User: The target is an SCP2 domain-containing protein from Hyphomicrobiaceae.

Target sequence: MCSSGDPINVIEKLQNLVNDDAALVNRGRWMSADMLLQIGDTGHLVEIRKGRIENVSPANVYVTPYDFKIRGTEEAWQEFWKPLPKPRHHDIIALIREGKMQMEGNIEMAMANFLTLKLMLEKPRKVGGAS

Starting antibody Fv, numbered sequentially along each chain: VH: DVQLQESGPSLVKPSQTLSLTCSVTGDSIGSGYWSWIRKFPGNRLEYMGYVTGSGKTYYNPSLKSRISITRDTSKNQYYLDLNSVTTEDTATYYCANYRPYYWGQGTLVTVSA VL: DIVLTQSPATLSVTPGNSVSLSCRASQSIRDNLHWYQQKSHESPRLLIKFATFRMSGIPSRFSGSGSGTDFTLSINSVETEDFGMYFCQQTHNRHYTFGGGTKLEIK

Computed backbone of the complex, before any changes:
């Protein structure tokens, strides 16, 4: 029962979690984007093509090109990925309102695909639950 | 592509501090996790800890009283200091990114009188 | 500490045959198990992350399975380049630990 909710572990599992969900991949089939997920001063580039995650790799948050970035503290990402997050920590928009996360870059692209992004980012909750 | 290269002495006397440098090319260490791992004779691997670009650290509890991992982002280098070594610290030391994705070539450090 | 026990310690195989390497965790680590290969005079190479995800560039004859406490690395039709050491690693908690290794050698 250790804290296996290390956000980096969660990000690195996204590829399998998303790609193994055919309904989610189909729902997101119109989205292709390079999404940078930032935890503190560390980052991962998530390469999305037609709703599939083609690659997840460590990325320098200062120099890596991306379409949009979602940045938060380790604590914010840990709370977001709990099976039952605290109120106002249950989605990315709520966390932005609380000042615990920020979205940067092509926000229009991110918001146009927001339902798909929400479902992708929440996949670890349903599978891991308690981690 | 990220490349990591260890440097430092190959022989250290007991009770002294083992100090190693990792030089990183192909990426800036101002972002990410920068780790040290060692391999003992007999092929046992031990994850020693990491430092982030901002200087946040994690240390293996078995080493916490003796280990320090630091970095110098202007030189794109990070460092291992292991205090009060004994012959049981003889190992090949690797620098690595994250947990890891890439490993350096490794450097053998022998602790001997 | 989460202890990972690899077996066998040495596995002798004729090229072309298939083998399975075992890694068992002292407590559930879910799928937070990774496999590395280290050939003589080389640095370790990550083969499989999170029990089953084969890294880019790794031949399809390598596969991983398992969850919880019991994990397996399978190599179908072993090639001469596959001989060397294989290590499992858990990242279930931040105190990452490795298994003791399995040496794959020519029979």
């Amino acid at each position: 029962m250790c804290s296996s909710g290390d956000p980096i572990n969660v990000i690195e599992k996204l590829q399998n979690l998303v790609n193994d969900d055919a309904a989610l991949v189909n729902r997101g089939r119109w989205m292709s984007a390079d999404m940078l997920l930032q935890i503190g001063d560390t980052g991962h580039l998530v390469e999305i093509r037609k709703g599939r995650i083609e690659n997840v790799s460590p990325a320098n948050v200062y120099v890596t090109p991306y379409d949009f970035k979602i940045r938060g503290t380790e604590e914010a990402w840990q709370e977001f990925w709990k099976p039952l997050p605290k109120p106002r920590h249950h989605d990315i928009i709520a966390l932005i309102r609380e000042g615990k996360m920020q979205m940067e870059g092509n926000i229009e692209m991110a918001m146009a695909n927001f339902l798909t992004l929400k479902l992708m980012l929440e996949k670890p909750r349903k599978v891991g639950g308690a981690s | 592509d990220v490349q990591l290269q260890e440097s430092g002495p190959s022989l250290v006397k007991p009770s002294q501090t083992l100090s190693l440098t990792c030089s990183v090319t192909g990426d800036s260490i101002g972002s990410g996790y920068w780790s040290w791992i060692r391999k003992f004779p007999g092929n046992r691997l031990e994850y020693m800890g990491y430092v982030t670009g901002s200087g946040k650290t994690y240390y293996n509890p078995s080493l916490k009283s003796r280990i320090s991992i630091t970095r110098d982002t202007s030189k794109n280098q990070y460092y291992l200091d292991l205090n009060s070594v004994t012959t049981e610290d003889t190992a090949t030391y690797y620098c690595a990114n994250y947990r890891p994705y890439y490993w350096g070539q490794g450097t053998l450090v022998t602790v001997s009188a | 500490d989460i202890v990972l026990t690899q077996s066998p310690a040495t596995l002798s195989v004729t090229p072309g045959n298939s083998v399975s390497l075992s890694c068992r965790a002292s407590q559930s680590i879910r799928d937070n198990l990774h496999w590395y290969q280290q050939k003589s005079h080389e640095s370790p190479r990550l083969l499989i992350k999170f029990a089953t995800f084969r890294m880019s560039g790794i031949p399809s004859r390598f596969s991983g399975s398992g969850s919880g406490t019991d994990f397996t690395l399978s190599i179908n039709s072993v090639e001469t380049e596959d001989f060397g050491m294989y290590f499992c690693q858990q990242t279930h908690n931040r105190h990452y630990t490795f298994g003791g290794g399995t040496k794959l050698e020519i029979k």

Reply: All structures and binding effects here come from prediction rather than measurement.

User: Heavy-chain T52 and S54 hydrogen-bond to target D41, while heavy-chain Y101 hydrogen-bonds to target E12 and rests against P58. What would you expect T52P/S54D/Y101F to do to binding?

Reply: Probably weaken it greatly, and the mutant cannot be placed reliably. All these replacements remove hydroxyls that bond to acidic residues, and D54 may repel target D41, but their effects cannot be separated.

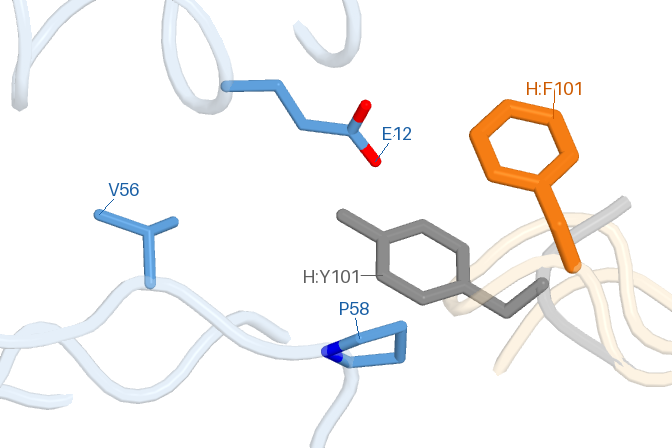
Heavy-chain Y101F laid onto the earlier pose near target E12, V56 and P58, with the old side chain gray, the new one orange and target residues blue. Throughout, dashed lines are the polar contacts of just the one model drawn; the description keeps to bonds found in a majority of the models.

User: Light-chain N32, in CDR-L1, hydrogen-bonds to target K13. What consequence does N32D have?

Reply: Predicted binding becomes stronger. D32 forms a salt bridge with that lysine, probably gaining charge attraction with little change in shape. This is now the best design so far.

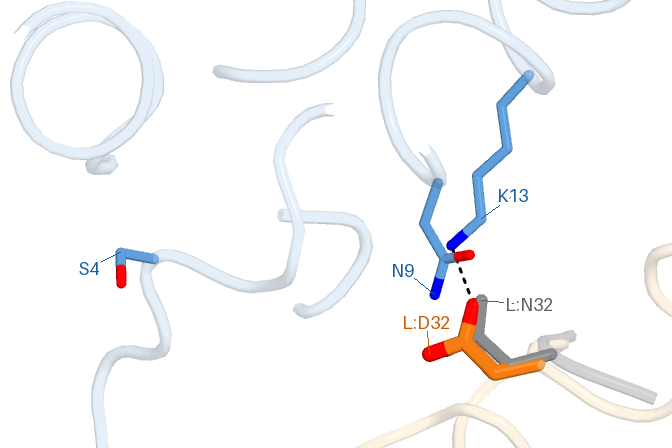
Light-chain N32D with target S4, N9 and K13.

User: Heavy-chain G32 and S54 hydrogen-bond to target D41, and light-chain F50 lies against target N9, E12 and K13. Is binding enhanced by heavy-chain G32N/S54H with light-chain F50L?

Reply: No, it is predicted to be greatly diminished, with no dependable bound structure. Larger side chains may crowd target D41, and leucine may cover the helix less well.

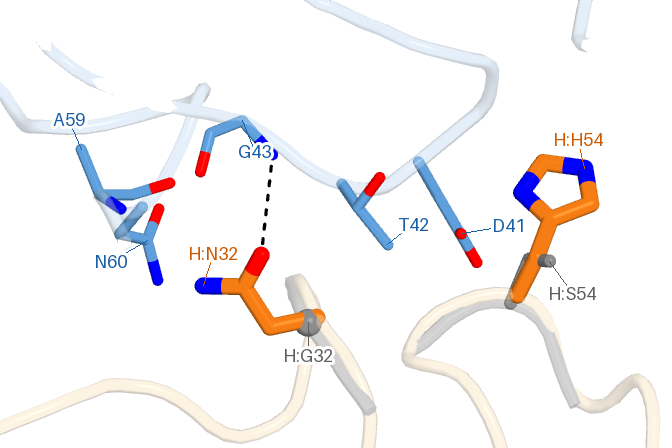
Heavy-chain G32N/S54H with target D41, T42, G43, A59 and N60.

User: Light-chain D31 forms a salt bridge with target K13. Would D31P hurt, alongside heavy-chain T52S/S54V at the target D41 contact?

Reply: Yes, it's predicted to hurt badly, leaving the binding position uncertain. Proline cannot pair with lysine and valine's side chain cannot hydrogen-bond, so either could contribute.

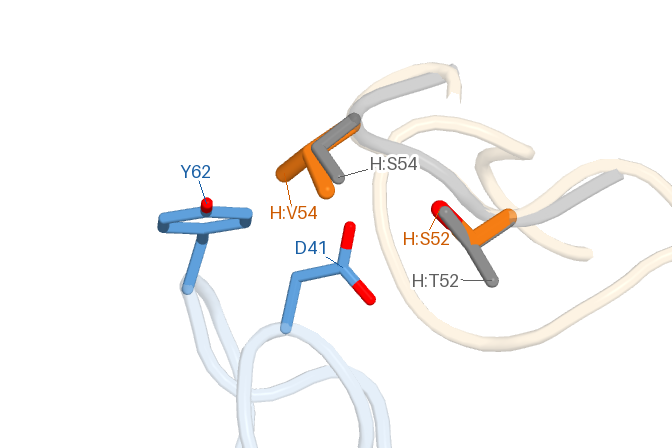
Heavy-chain T52S/S54V laid onto the earlier pose near target D41 and Y62.

User: Light-chain N93, in CDR-L3, has no lasting target contact. What would you expect from N93T?

Reply: Probably nothing much. T93 also stays clear of the target, which may explain the tolerance, although heavy-chain R99 loses its hydrogen bond to target N9. We keep N93 for now.

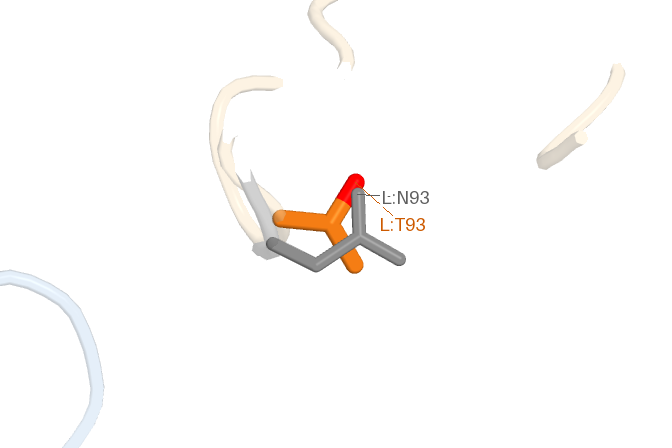
Light-chain N93T, with no target residue close enough to draw.

User: Light-chain R30 rests against G129 near the target's C-terminus. What does R30D do?

Reply: Predicted binding is about the same. D30 makes no steady contact, while light-chain K49 gains a hydrogen bond to the backbone of target V56. The tail contact seems dispensable, and the best design so far stands.

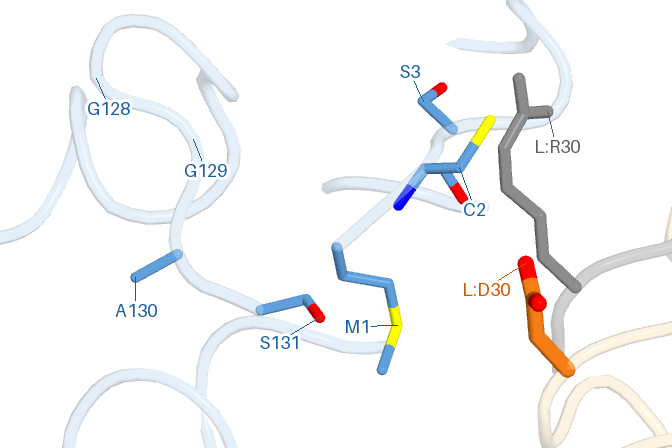
Light-chain R30D with target M1 to S3 and G128 to S131.

User: Heavy-chain G30 grazes target Y62, heavy-chain Y101 meets target E12 and P58, and light-chain F50 covers the neighboring helix surface. Is binding enhanced by heavy-chain G30H/Y101P with light-chain F50L?

Reply: No, it falls sharply in the prediction, and no convincing complex emerges. Losing the aromatic rings around target E12 is a plausible cause, though heavy-chain H30 may contribute.

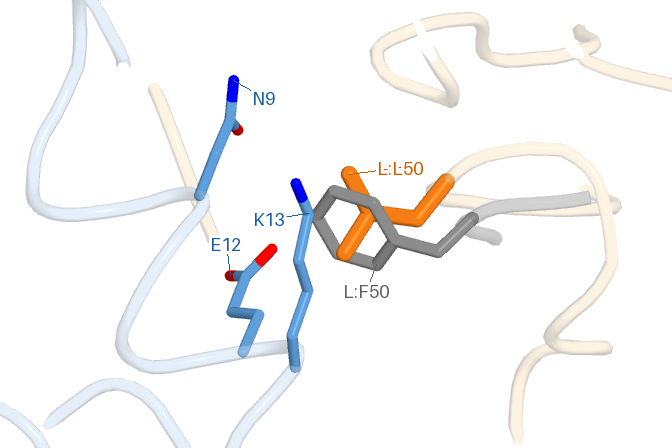
Light-chain F50L with target N9, E12 and K13.

User: Light-chain F53, in CDR-L2, lies against target Q15 and N16. Would F53R hurt, combined with light-chain R30D/N93T, where the old residues touch only target G129?

Reply: No, it should help greatly. R53 lies along target Q15 and hydrogen-bonds to it and to the E12 backbone. Heavy-chain K56 also gains a salt bridge to target E74. R30D and N93T each do little alone, so arginine's fit to this polar patch is the likeliest explanation, though they may act together. All three enter the best design so far.

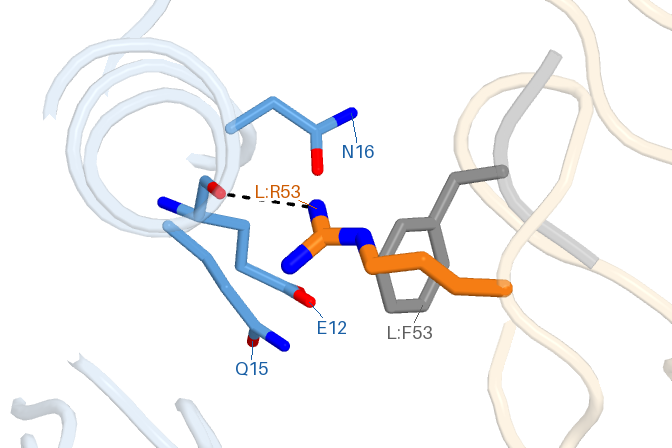
Light-chain F53R with target E12, Q15 and N16.

User: Heavy-chain S54 bonds to target D41 through its backbone, heavy-chain Y101 still meets target E12 and P58, and light-chain R94 touches target D6 and P7. What would you expect from heavy-chain S54N/Y101R with light-chain R94L?

Reply: Probably much weaker binding, with no trustworthy placement. Arginine could pair with target E12 but may not replace the ring against P58, and leucine removes a positive charge near target D6.

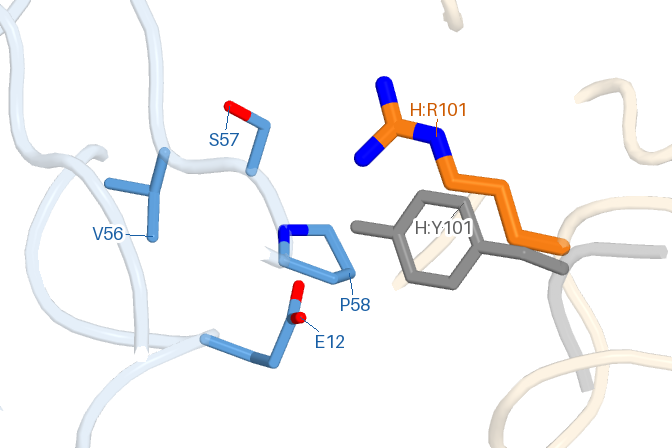
Heavy-chain Y101R with target E12, V56, S57 and P58.

User: Heavy-chain S28 makes a backbone hydrogen bond to target N60. Heavy-chain G30 and G53 brush target D41, and G30 also Y62. What follows from S28R/G30D/G53L?

Reply: Predicted binding becomes much weaker. Heavy-chain D30 takes over the bond to target N60 and L53 reaches target T42, A59 and N60. But the antibody shifts, and heavy-chain S31 and G32 lose their bonds to the target backbone. The added bulk may dislodge them.

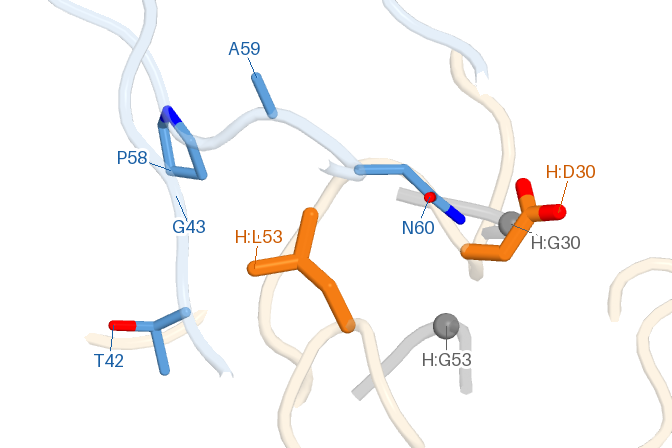
Heavy-chain G30D/G53L, with the old binder laid onto the new pose, near target T42, G43 and P58 to N60.

User: Heavy-chain G53 skims target D41, light-chain F50 covers target N9, E12 and K13, and light-chain T93 skims target S3 and D6. Is binding enhanced by heavy-chain G53A with light-chain F50S/T93I?

Reply: No, the prediction is for diminished binding. Heavy-chain A53 settles against target D41, but light-chain S50 only grazes the helix, and heavy-chain Y33 loses target T42. Reduced packing may be responsible.

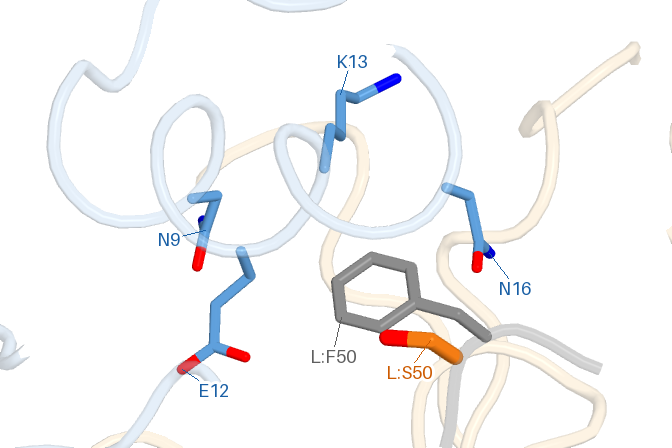
Light-chain F50S with target N9, E12, K13 and N16.

User: Heavy-chain S31 hydrogen-bonds to the backbone of target D41 and V61. Heavy-chain K56 pairs with target E74 and E75, and light-chain K49 with target E12. Would heavy-chain S31N/K56L with light-chain K49I hurt?

Reply: Yes, it's predicted to hurt considerably. The lysine salt bridges vanish, heavy-chain N31 bonds to the backbone of target G43 and A59 instead, and the antibody shifts, breaking other CDR-H1 bonds. Lost charge and altered loop fit could both matter.

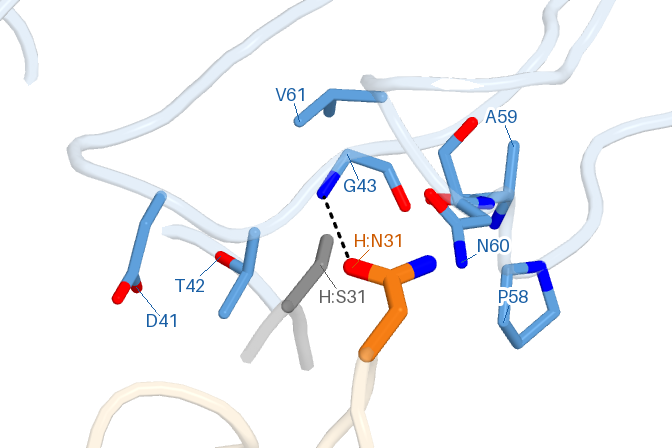
Heavy-chain S31N with target D41 to G43 and P58 to V61.

User: Heavy-chain S54 bonds to target D41, heavy-chain R99 to target N9 and E12, and light-chain D31 now to target N16. What would you expect from heavy-chain S54N/R99N with light-chain D31N?

Reply: Probably stronger binding, making this the best design so far. Heavy-chain N54 adds a side-chain hydrogen bond to target D41. Heavy-chain N99 trades the salt bridge with target E12 for a hydrogen bond and nestles against I8, while light-chain N31 bonds to target K13. Compact amides seem to fit, though none earns the credit alone. The earlier loss with S54N therefore probably reflects its companion replacements.

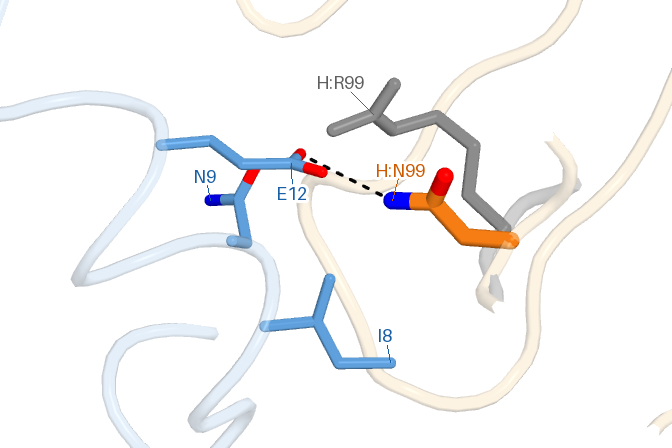
Heavy-chain R99N with target I8, N9 and E12.

User: Heavy-chain S31 still holds the target D41 and V61 backbone, while heavy-chain Y101 and light-chain F50 flank target E12. What consequence does heavy-chain S31Y/Y101F with light-chain F50L have?

Reply: Computed binding becomes far weaker, and the arrangement is unresolved. Tyrosine may be too large for the serine's site, while the other replacements remove a hydroxyl and a ring beside target E12.

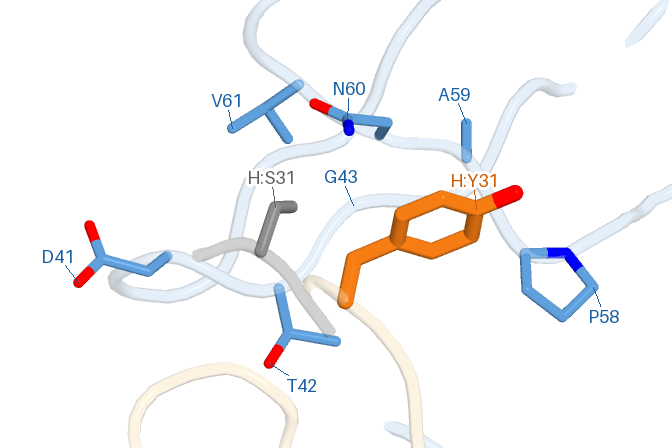
Heavy-chain S31Y with target D41 to G43 and P58 to V61.

User: Light-chain K49, a framework residue, forms a salt bridge with target E12. Is binding enhanced by K49T?

Reply: No, predicted binding is greatly diminished, without a reliable complex. This lone replacement shows that the position matters, probably because threonine lacks lysine's reach and charge. The same would apply to isoleucine in the earlier K49I mutant.

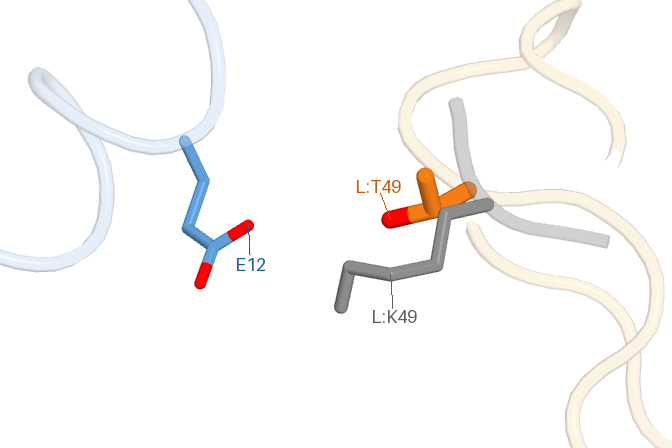
Light-chain K49T with target E12.

User: Which design is best overall, and what does this target want?

Reply: The best carries heavy-chain S54N/R99N and light-chain R30D/D31N/N32D/F53R/N93T. It has a confidently modelled interface and is predicted to bind far better than the start.

Its sequence: VH: DVQLQESGPSLVKPSQTLSLTCSVTGDSIGSGYWSWIRKFPGNRLEYMGYVTGNGKTYYNPSLKSRISITRDTSKNQYYLDLNSVTTEDTATYYCANYNPYYWGQGTLVTVSA VL: DIVLTQSPATLSVTPGNSVSLSCRASQSIDNDLHWYQQKSHESPRLLIKFATRRMSGIPSRFSGSGSGTDFTLSINSVETEDFGMYFCQQTHTRHYTFGGGTKLEIK

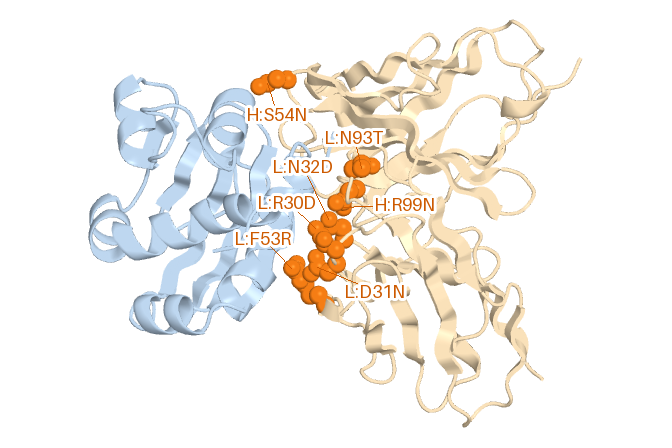
The final complex, with the target pale blue, the binder pale orange and changed side chains as orange spheres.

Along the target helix, the predictions favor lysine at light-chain 49 for E12, aspartate at light-chain 32 for K13, and probably arginine at light-chain 53 for Q15. They also favor keeping light-chain F50 and heavy-chain Y101 around target E12, and asparagine at heavy-chain 99 and light-chain 31, though that evidence comes from combined replacements.

Around target D41, N60 and V61, they favor small residues at heavy-chain 30 to 32 and 53, preserving backbone hydrogen bonds, with asparagine at heavy-chain 54. Heavy-chain K56 and light-chain R94 supply positive charge for target E74, while light-chain 30 and 93 appear more forgiving. The predictions argue against crowding the heavy-chain loops, stripping the aromatic rings beside target E12, or removing the framework lysine that pairs with it.